Mutations in a minibinder against acyl-ACP--UDP-N-acetylglucosamine O-acyltransferase

The target was acyl-ACP--UDP-N-acetylglucosamine O-acyltransferase from Lachnospiraceae, or possibly one domain of it.

Target sequence: MKKYELIREISNMCRGEMESNITEIETDNLDVYMKEHISKAASCEKTVLDNGCVTYDVITNGLKEKYTFSEI

Starting 83-residue minibinder: SNFLLPYMRLIIHSVQKKGKSEEAQRAVERMRELRENMGGPEEAEEFQQILERFAQTDPQLKEYLRFFKRAVKRQEAAEAAAN

Predicted complex (target, then binder):
């Protein structure tokens, strides 16, 4: 198990609103975590940043989400 | 490699969403400039000082300040380990 700070940024493209939060999570595998927490209908694009952070861009009907994981 | 950039993005958006005053608007502009020109501890310190002003009266921003300070410590440890 590794620990992460998770930054979620959620925008509703139809209403122009953005919600965000920071939480702590534990997981052995970020890809598994994402599959368990996003819609099966969502598209999901993973990016590993030079600083070691991992970002997932998630698009579901009218929602755009960005998940950024920083290992702690 | 800077761990602070995603935290700064979230914090800037939160301050912008919560404040419509000229003070909040000027703070957002400066915070964006600091993030865009992020080079080292001086920029992070100024960013933190700005955030501290808004965190005094906003529980969510106070929580973000705590996370930001933790990220600053991780950044410092990572830079020290690189030497």
């Amino acid at each position: 198990m590794k620990k992460y700070e998770l930054i979620r940024e959620i925008s509703n493209m139809c209403r122009g609103e953005m919600e965000s939060n920071i939480t702590e999570i534990e997981t052995d595998n970020l890809d598994v975590y994402m599959k368990e927490h996003i819609s099966k209908a969502a598209s999901c694009e993973k990016t590993v940043l030079d600083n070691g952070c991992v970002t997932y861009d998630v698009i579901t009907n009218g929602l755009k989400e960005k998940y950024t994981f920083s290992e702690i | 490699s800077n761990f602070l950039l995603p935290y700064m993005r979230l914090i800037i958006h939160s301050v912008q969403k919560k404040g419509k005053s000229e003070e909040a608007q000027r703070a957002v502009e400066r915070m964006r400039e600091l993030r865009e020109n992020m080079g080292g501890p001086e920029e992070a310190e100024e960013f933190q000082q700005i955030l501290e002003r808004f965190a005094q009266t906003d529980p969510q921003l106070k929580e973000y300040l705590r996370f930001f300070k933790r990220a600053v410590k991780r950044q410092e440890a990572a830079e020290a380990a690189a030497n």

All structures and binding effects described here were computed, and none was measured.

(1) F67M/R70Y, in binder helix 4, was computed to be strongly unfavorable relative to the starting design, which remained the baseline. Binder F67 had rested against target E5 and I22, while binder R70 had formed salt bridges with target E5 and E24. The mutant could not be placed reliably on the target, plausibly because it gave up an aromatic packing surface together with a positive charge facing acidic side chains.

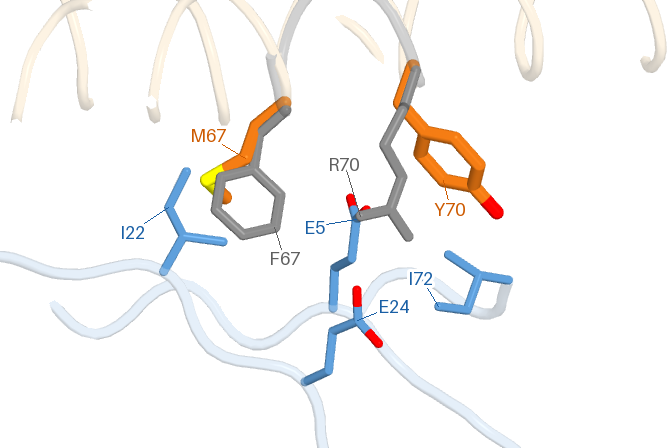
F67M/R70Y overlaid on the baseline pose near target E5, I22, E24 and I72, with old side chains in gray, new ones in orange and target residues in blue. In every panel, a dashed line is a polar contact in that particular model; the text follows the consensus of the predictions, so the two can differ.

(2) With Y7L/R74Y, predicted binding was much weaker. In binder helix 1, Y7 had hydrogen-bonded to target E5 and lain against target I7 and I22; leucine kept only the contact with target I7. In helix 4, Y74 still touched target I72 but lacked the arginine's salt bridge to target E5. Binder F3 shifted toward target E5, I7 and I22, apparently without making up for the lost polar bonds.

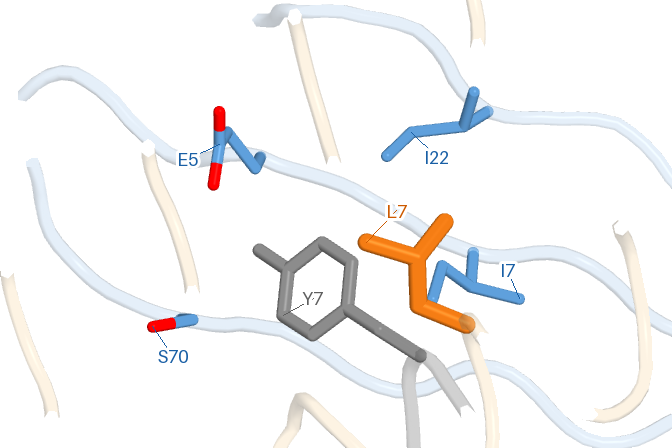
Y7L beside target E5, I7, I22 and S70.

(3) L10I/K17Q, in helix 1, left predicted binding essentially unchanged and was not carried forward. Isoleucine preserved the leucine's contacts with target I7, S20, N21 and I22 and also reached target E9. Binder Q17 lost the salt bridge to target E19, suggesting that this ion pair was dispensable or was offset by new contacts.

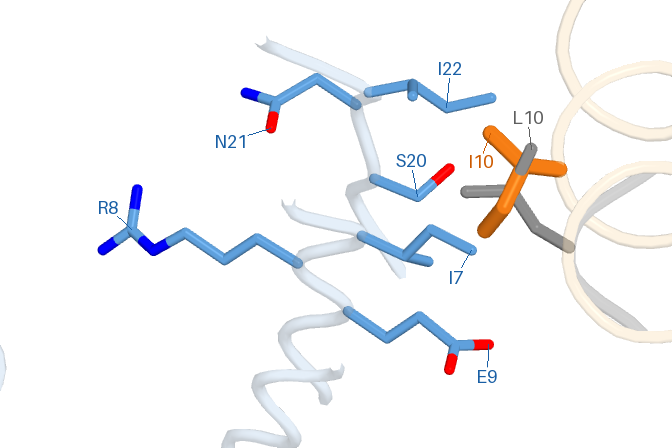
L10I among target I7, E9, S20, N21 and I22.

(4) The L10S/F67V mutant was computed to be unfavorable. Binder S10 hydrogen-bonded to target S20 and still met target I22, but no longer covered target I7 or N21. Binder V67 only grazed target E5 and I22. Both replacements were smaller, and probably left the nonpolar surface of the target strands less well buried.

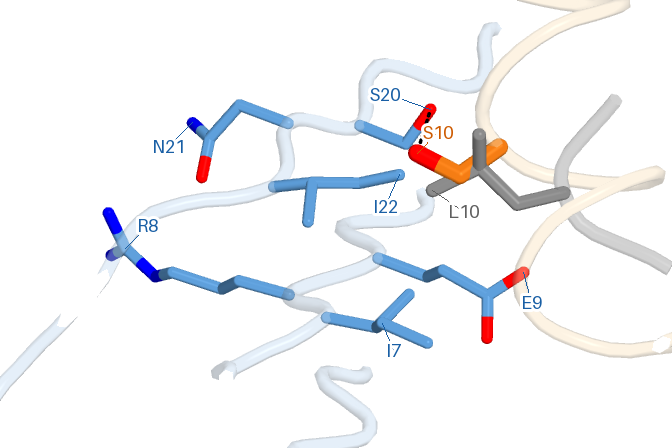
L10S with target I7, E9, S20, N21 and I22.

(5) Y7H/R9A/Y64N/R70N made predicted binding much weaker, and no reliable bound arrangement emerged. In the baseline, binder Y7 and Y64 had flanked target I22 and hydrogen-bonded to target E5 and the target S20 backbone, respectively. The arginines had paired with target E9, E5 and E24. With both interface helices altered at once, the loss could not be assigned to one mutation.

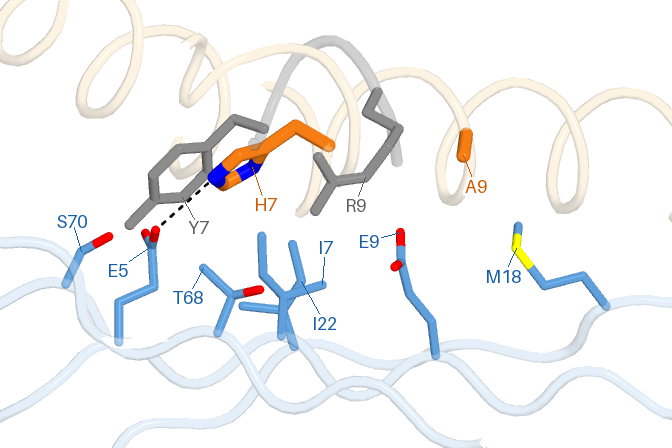
Y7H/R9A near target E5, I7, E9 and I22.

(6) Q60R/R70F, in helix 4, was computed to be highly unfavorable, and the mutant's position on the target was uncertain. Binder Q60 had only brushed target S20, whereas binder R70 had paired with target E5 and E24. Phenylalanine cannot form such salt bridges, and an arginine added farther along the helix appeared to be no substitute.

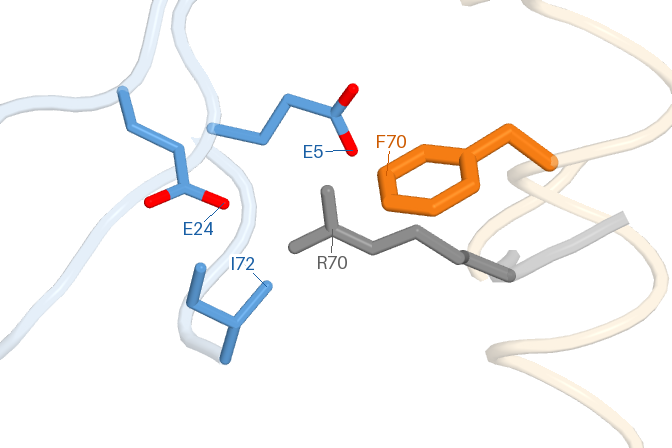
R70F facing target E5, E24 and I72.

(7) For R9Q/K17S, in helix 1, predicted binding was stronger, and this mutant became the baseline. The salt bridges to target E9 and E19 disappeared: binder Q9 only skimmed target E9 and K66, and binder S17 made no persistent contact. Meanwhile, binder L10 reached target E9, binder H13 hydrogen-bonded to it, and binder Q60 bonded to the target S20 backbone. These gains may have outweighed the lost ion pairs, which often contribute little when exposed to water.

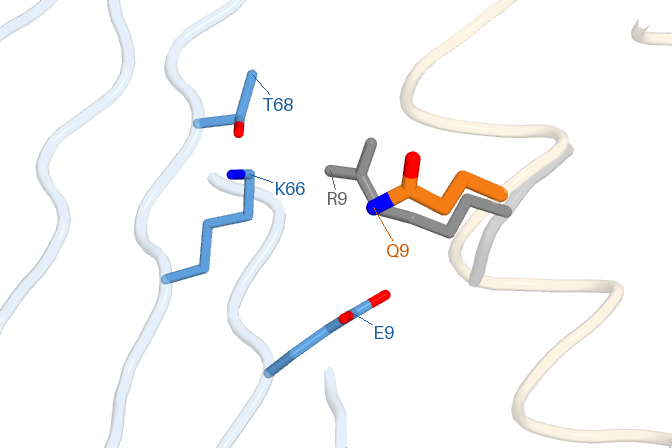
R9Q alongside target E9, K66 and T68.

(8) S1N/E63V gave much weaker predicted binding than the new baseline, with no dependable model of the complex. At the binder's N terminus, S1 had hydrogen-bonded to the target D50 backbone and touched target N51; in helix 4, E63 had made only marginal contact with target I22. These peripheral contacts did not readily explain so large a loss.

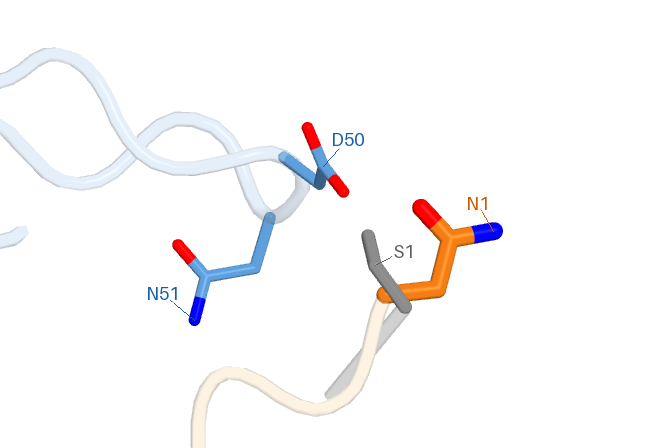
S1N superimposed on the baseline pose near target D50 and N51.

(9) Q9R/L10V/S14Q/G19F was computed to be favorable, and all four mutations entered the baseline. In helix 1, R9 regained its salt bridge to target E9, and binder V10 fitted against target I7, E9, S20, N21 and I22. Binder Q14 hydrogen-bonded to the backbone and side chain of target S20, which the shorter serine had scarcely reached. Binder F19, in a loop, had no stable target contact. The added polar bonds, including one from binder H13 to target S20, offered a plausible explanation, although no mutation was tested alone.

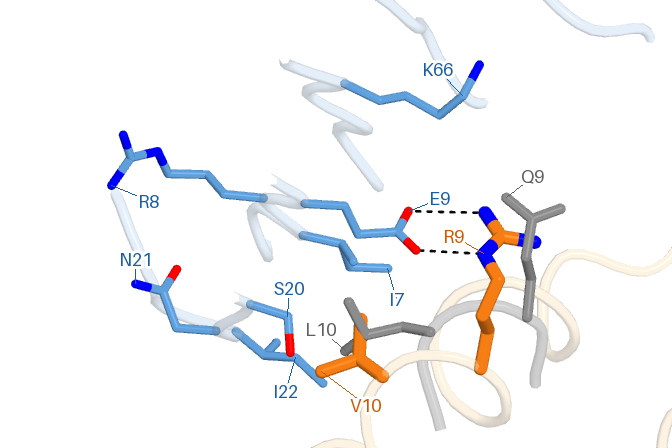
Q9R/L10V with target I7, E9, S20, N21, I22 and K66.

(10) Predicted binding was far weaker for Y7K/F67L. Binder K7 formed a salt bridge with target E5 but lost the tyrosine's contact with target I7. Binder L67 retained target I22 and E24 while losing target E5 and T23. Binder E63 also came close to the like-charged target E24. A complementary charge seemed insufficient to replace the packing of the aromatic rings.

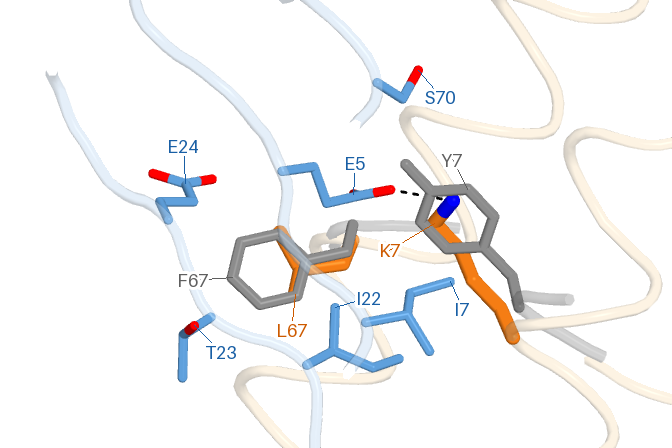
Y7K/F67L beside target E5, I7, I22, T23 and E24.

(11) V10A/R70L was computed to be strongly unfavorable. Binder A10 touched target I22 and made a backbone hydrogen bond with target S20, but lacked the valine's reach to target I7, E9 and N21. Binder L70 lost the salt bridges to target E5 and E24 and the contact with target I72. Poorer packing and lost charge pairing could each have contributed.

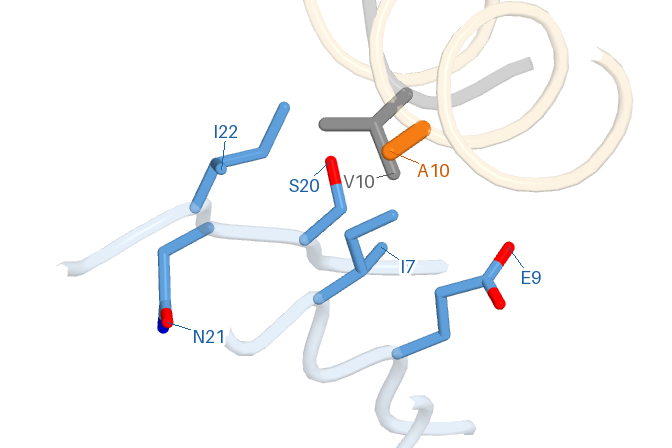
V10A among target I7, E9, S20, N21 and I22.

(12) S17K/R35Y gave stronger predicted binding and was adopted as the baseline. Neither position 17 in helix 1 nor position 35 in helix 2 consistently touched the target before or after mutation, so the restored lysine did not recover its original salt bridge. Binder H13 gained contact with target E19, while helix 4 lost some packing. The contacts did not explain the improvement.

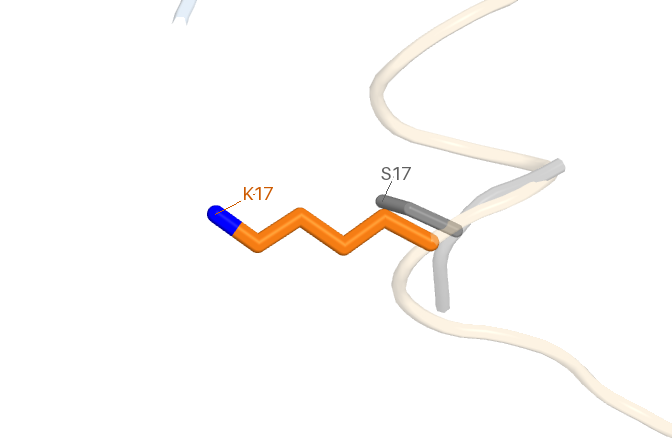
S17K in the binder, with no target residue near enough to be shown.

(13) With Y64I/R74L, both in helix 4, predicted binding was much weaker. Binder Y64 had lain across target N21 and I22 and hydrogen-bonded to the latter's backbone; isoleucine kept only nonpolar contact with target I22. Binder L74 lost the salt bridge to target E5 and the hydrogen bond to target S70. Purely aliphatic side chains appeared ill suited to these partly polar sites.

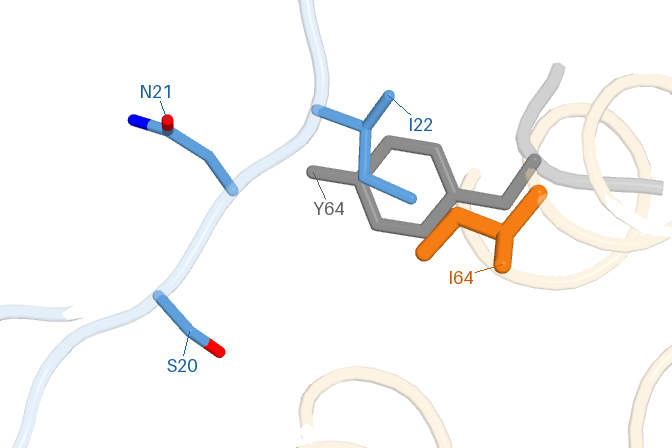
Y64I next to target S20, N21 and I22.

(14) The F67D/R70L mutant was computed to be very unfavorable. Aspartate replaced a ring spanning target E5, I22 and E24 with a negative charge close to target E5. Binder L70 no longer engaged the target, and binder R66 lost its salt bridge to target E24. Repulsion probably compounded the loss of positive charge over this acidic patch.

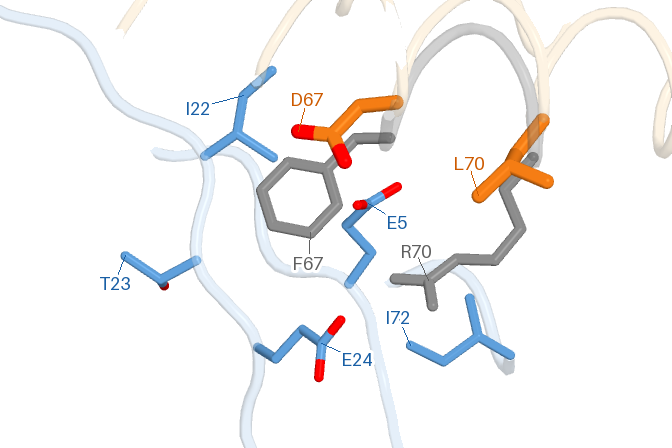
F67D/R70L facing target E5, I22, E24 and I72.

(15) N2R/F3S/Y64F/R74K led to weaker predicted binding. In the binder's N-terminal loop, position 2 remained marginal, while F3S removed packing against target N51 and C53. Binder F64 stayed against target N21 and I22 but lacked the hydroxyl for the backbone hydrogen bond. Binder K74 bonded to target S70 and the target E71 backbone but did not pair with target E5. Even the conservative mutations thus removed specific interactions, though their individual costs were unresolved.

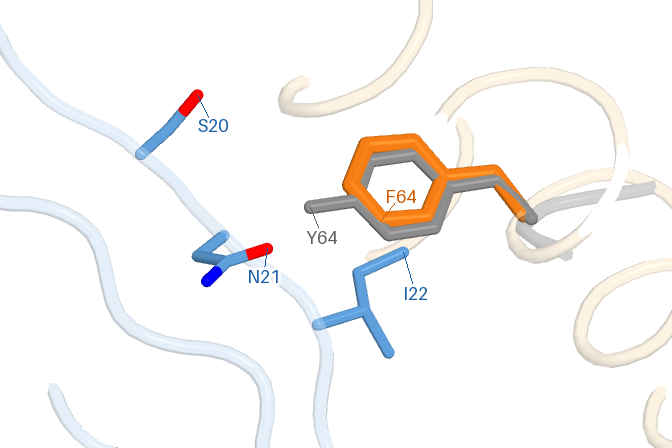
Y64F alongside target S20, N21 and I22.

(16) R66K/F67L, in helix 4, was computed to be strongly unfavorable. Binder K66 did not maintain the arginine's salt bridge to target E24, and binder L67 touched target E5 and I22 but no longer target E24. Binder R70 also lost its pairing with that glutamate. Since net charge was unchanged, the result suggested that side-chain reach and shape mattered here.

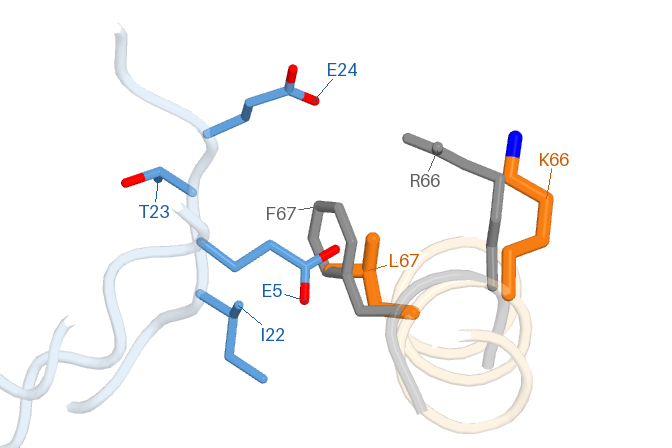
R66K/F67L near target E5, I22, T23 and E24.

(17) For F67H/R74H, predicted binding was weaker. Binder H67 preserved the ring contacts with target E5, I22 and E24 and added a hydrogen bond to target E5. Binder H74, shorter than arginine and mostly uncharged, lost the bonds to target E5 and S70. The contacts pointed toward position 74, but a cost from the more polar ring at 67 could not be excluded.

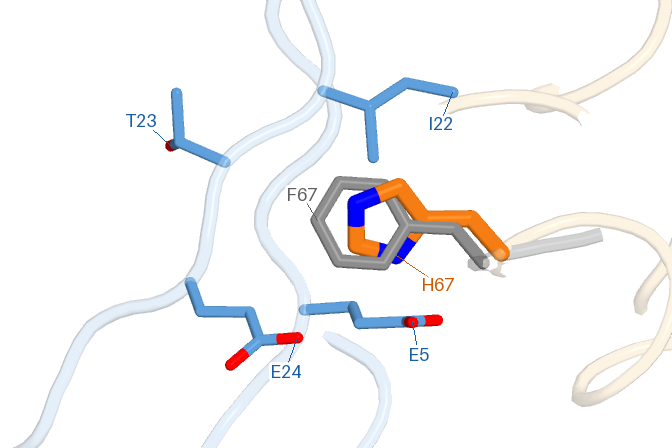
F67H with target E5, I22, T23 and E24.

(18) Y7K/Y64R made predicted binding far weaker. Binder K7 paired with target E5 and touched target I7 but lost target I22. Binder R64 hydrogen-bonded to target S20 and stayed against target I22, while giving up that residue's backbone bond and the contact with target N21. Despite the acidic surface, extra positive charge apparently could not stand in for the tyrosines.

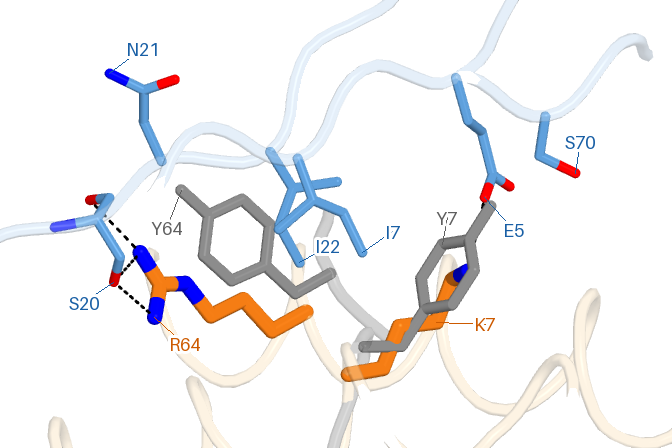
Y7K/Y64R among target E5, I7, S20, N21 and I22.

(19) F3S/F67H/R70A/R74T was computed to be highly unfavorable. Binder H67 again kept the ring contacts and hydrogen-bonded to target E5, but binder A70 and T74 made no lasting contact, and binder S3 only brushed target N51. The larger loss than with F67H/R74H was consistent with removing both arginines from the acidic patch along with the loop's packing.

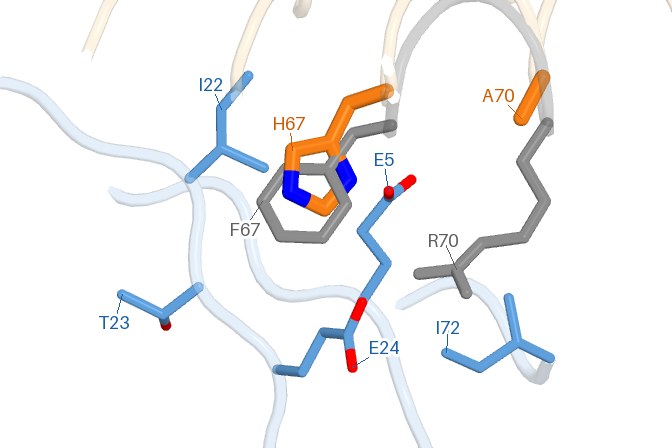
F67H/R70A beside target E5, I22, E24 and I72.

The best design overall was mutant 12, which differed from the start by L10V/S14Q/G19F/R35Y, positions 9 and 17 having reverted. Its predicted binding was much stronger than that of the starting design, and its interface was modelled with confidence.

Final sequence: SNFLLPYMRVIIHQVQKKFKSEEAQRAVERMRELYENMGGPEEAEEFQQILERFAQTDPQLKEYLRFFKRAVKRQEAAEAAAN

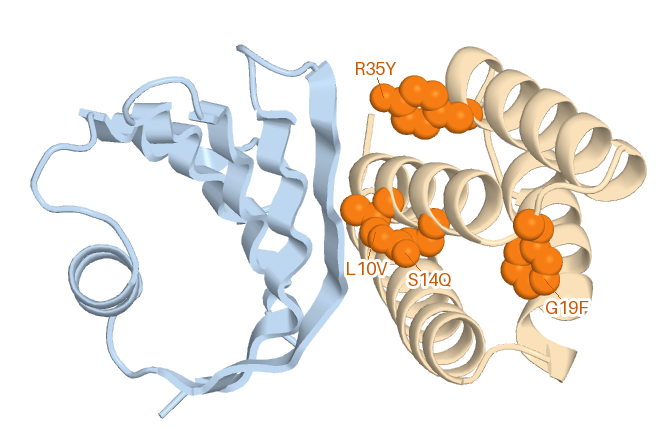
The whole final complex, with the target in pale blue, the binder in pale orange and side chains that differ from the start as orange spheres.

The predictions favored a binder that covered the nonpolar strand surface around target I7 and I22 while pairing with the neighboring glutamates. Because mutations were always combined, the preferences at single positions were inferences. Aromatic side chains suited the center: binder Y7 and Y64 joined ring packing with hydrogen bonds to target E5 and the target I22 backbone, and binder F67 spanned target E5, I22 and E24. Binder position 10 accommodated a medium-sized aliphatic residue, whether valine, leucine or isoleucine. Arginines were preferred at binder positions 66, 70 and 74, opposite target E5 and E24, and every mutant lacking R70 had much weaker predicted binding. Around this core, binder H13 and Q14 supplied hydrogen bonds to target S20, and binder F3 covered target N51 and C53, whereas the charges at binder positions 9 and 17 appeared dispensable. The predictions argued against replacing the central rings with aliphatic or charged side chains, shrinking position 10 to alanine or serine, exchanging the helix 4 interface arginines even for lysine, or placing a negative charge beside target E5.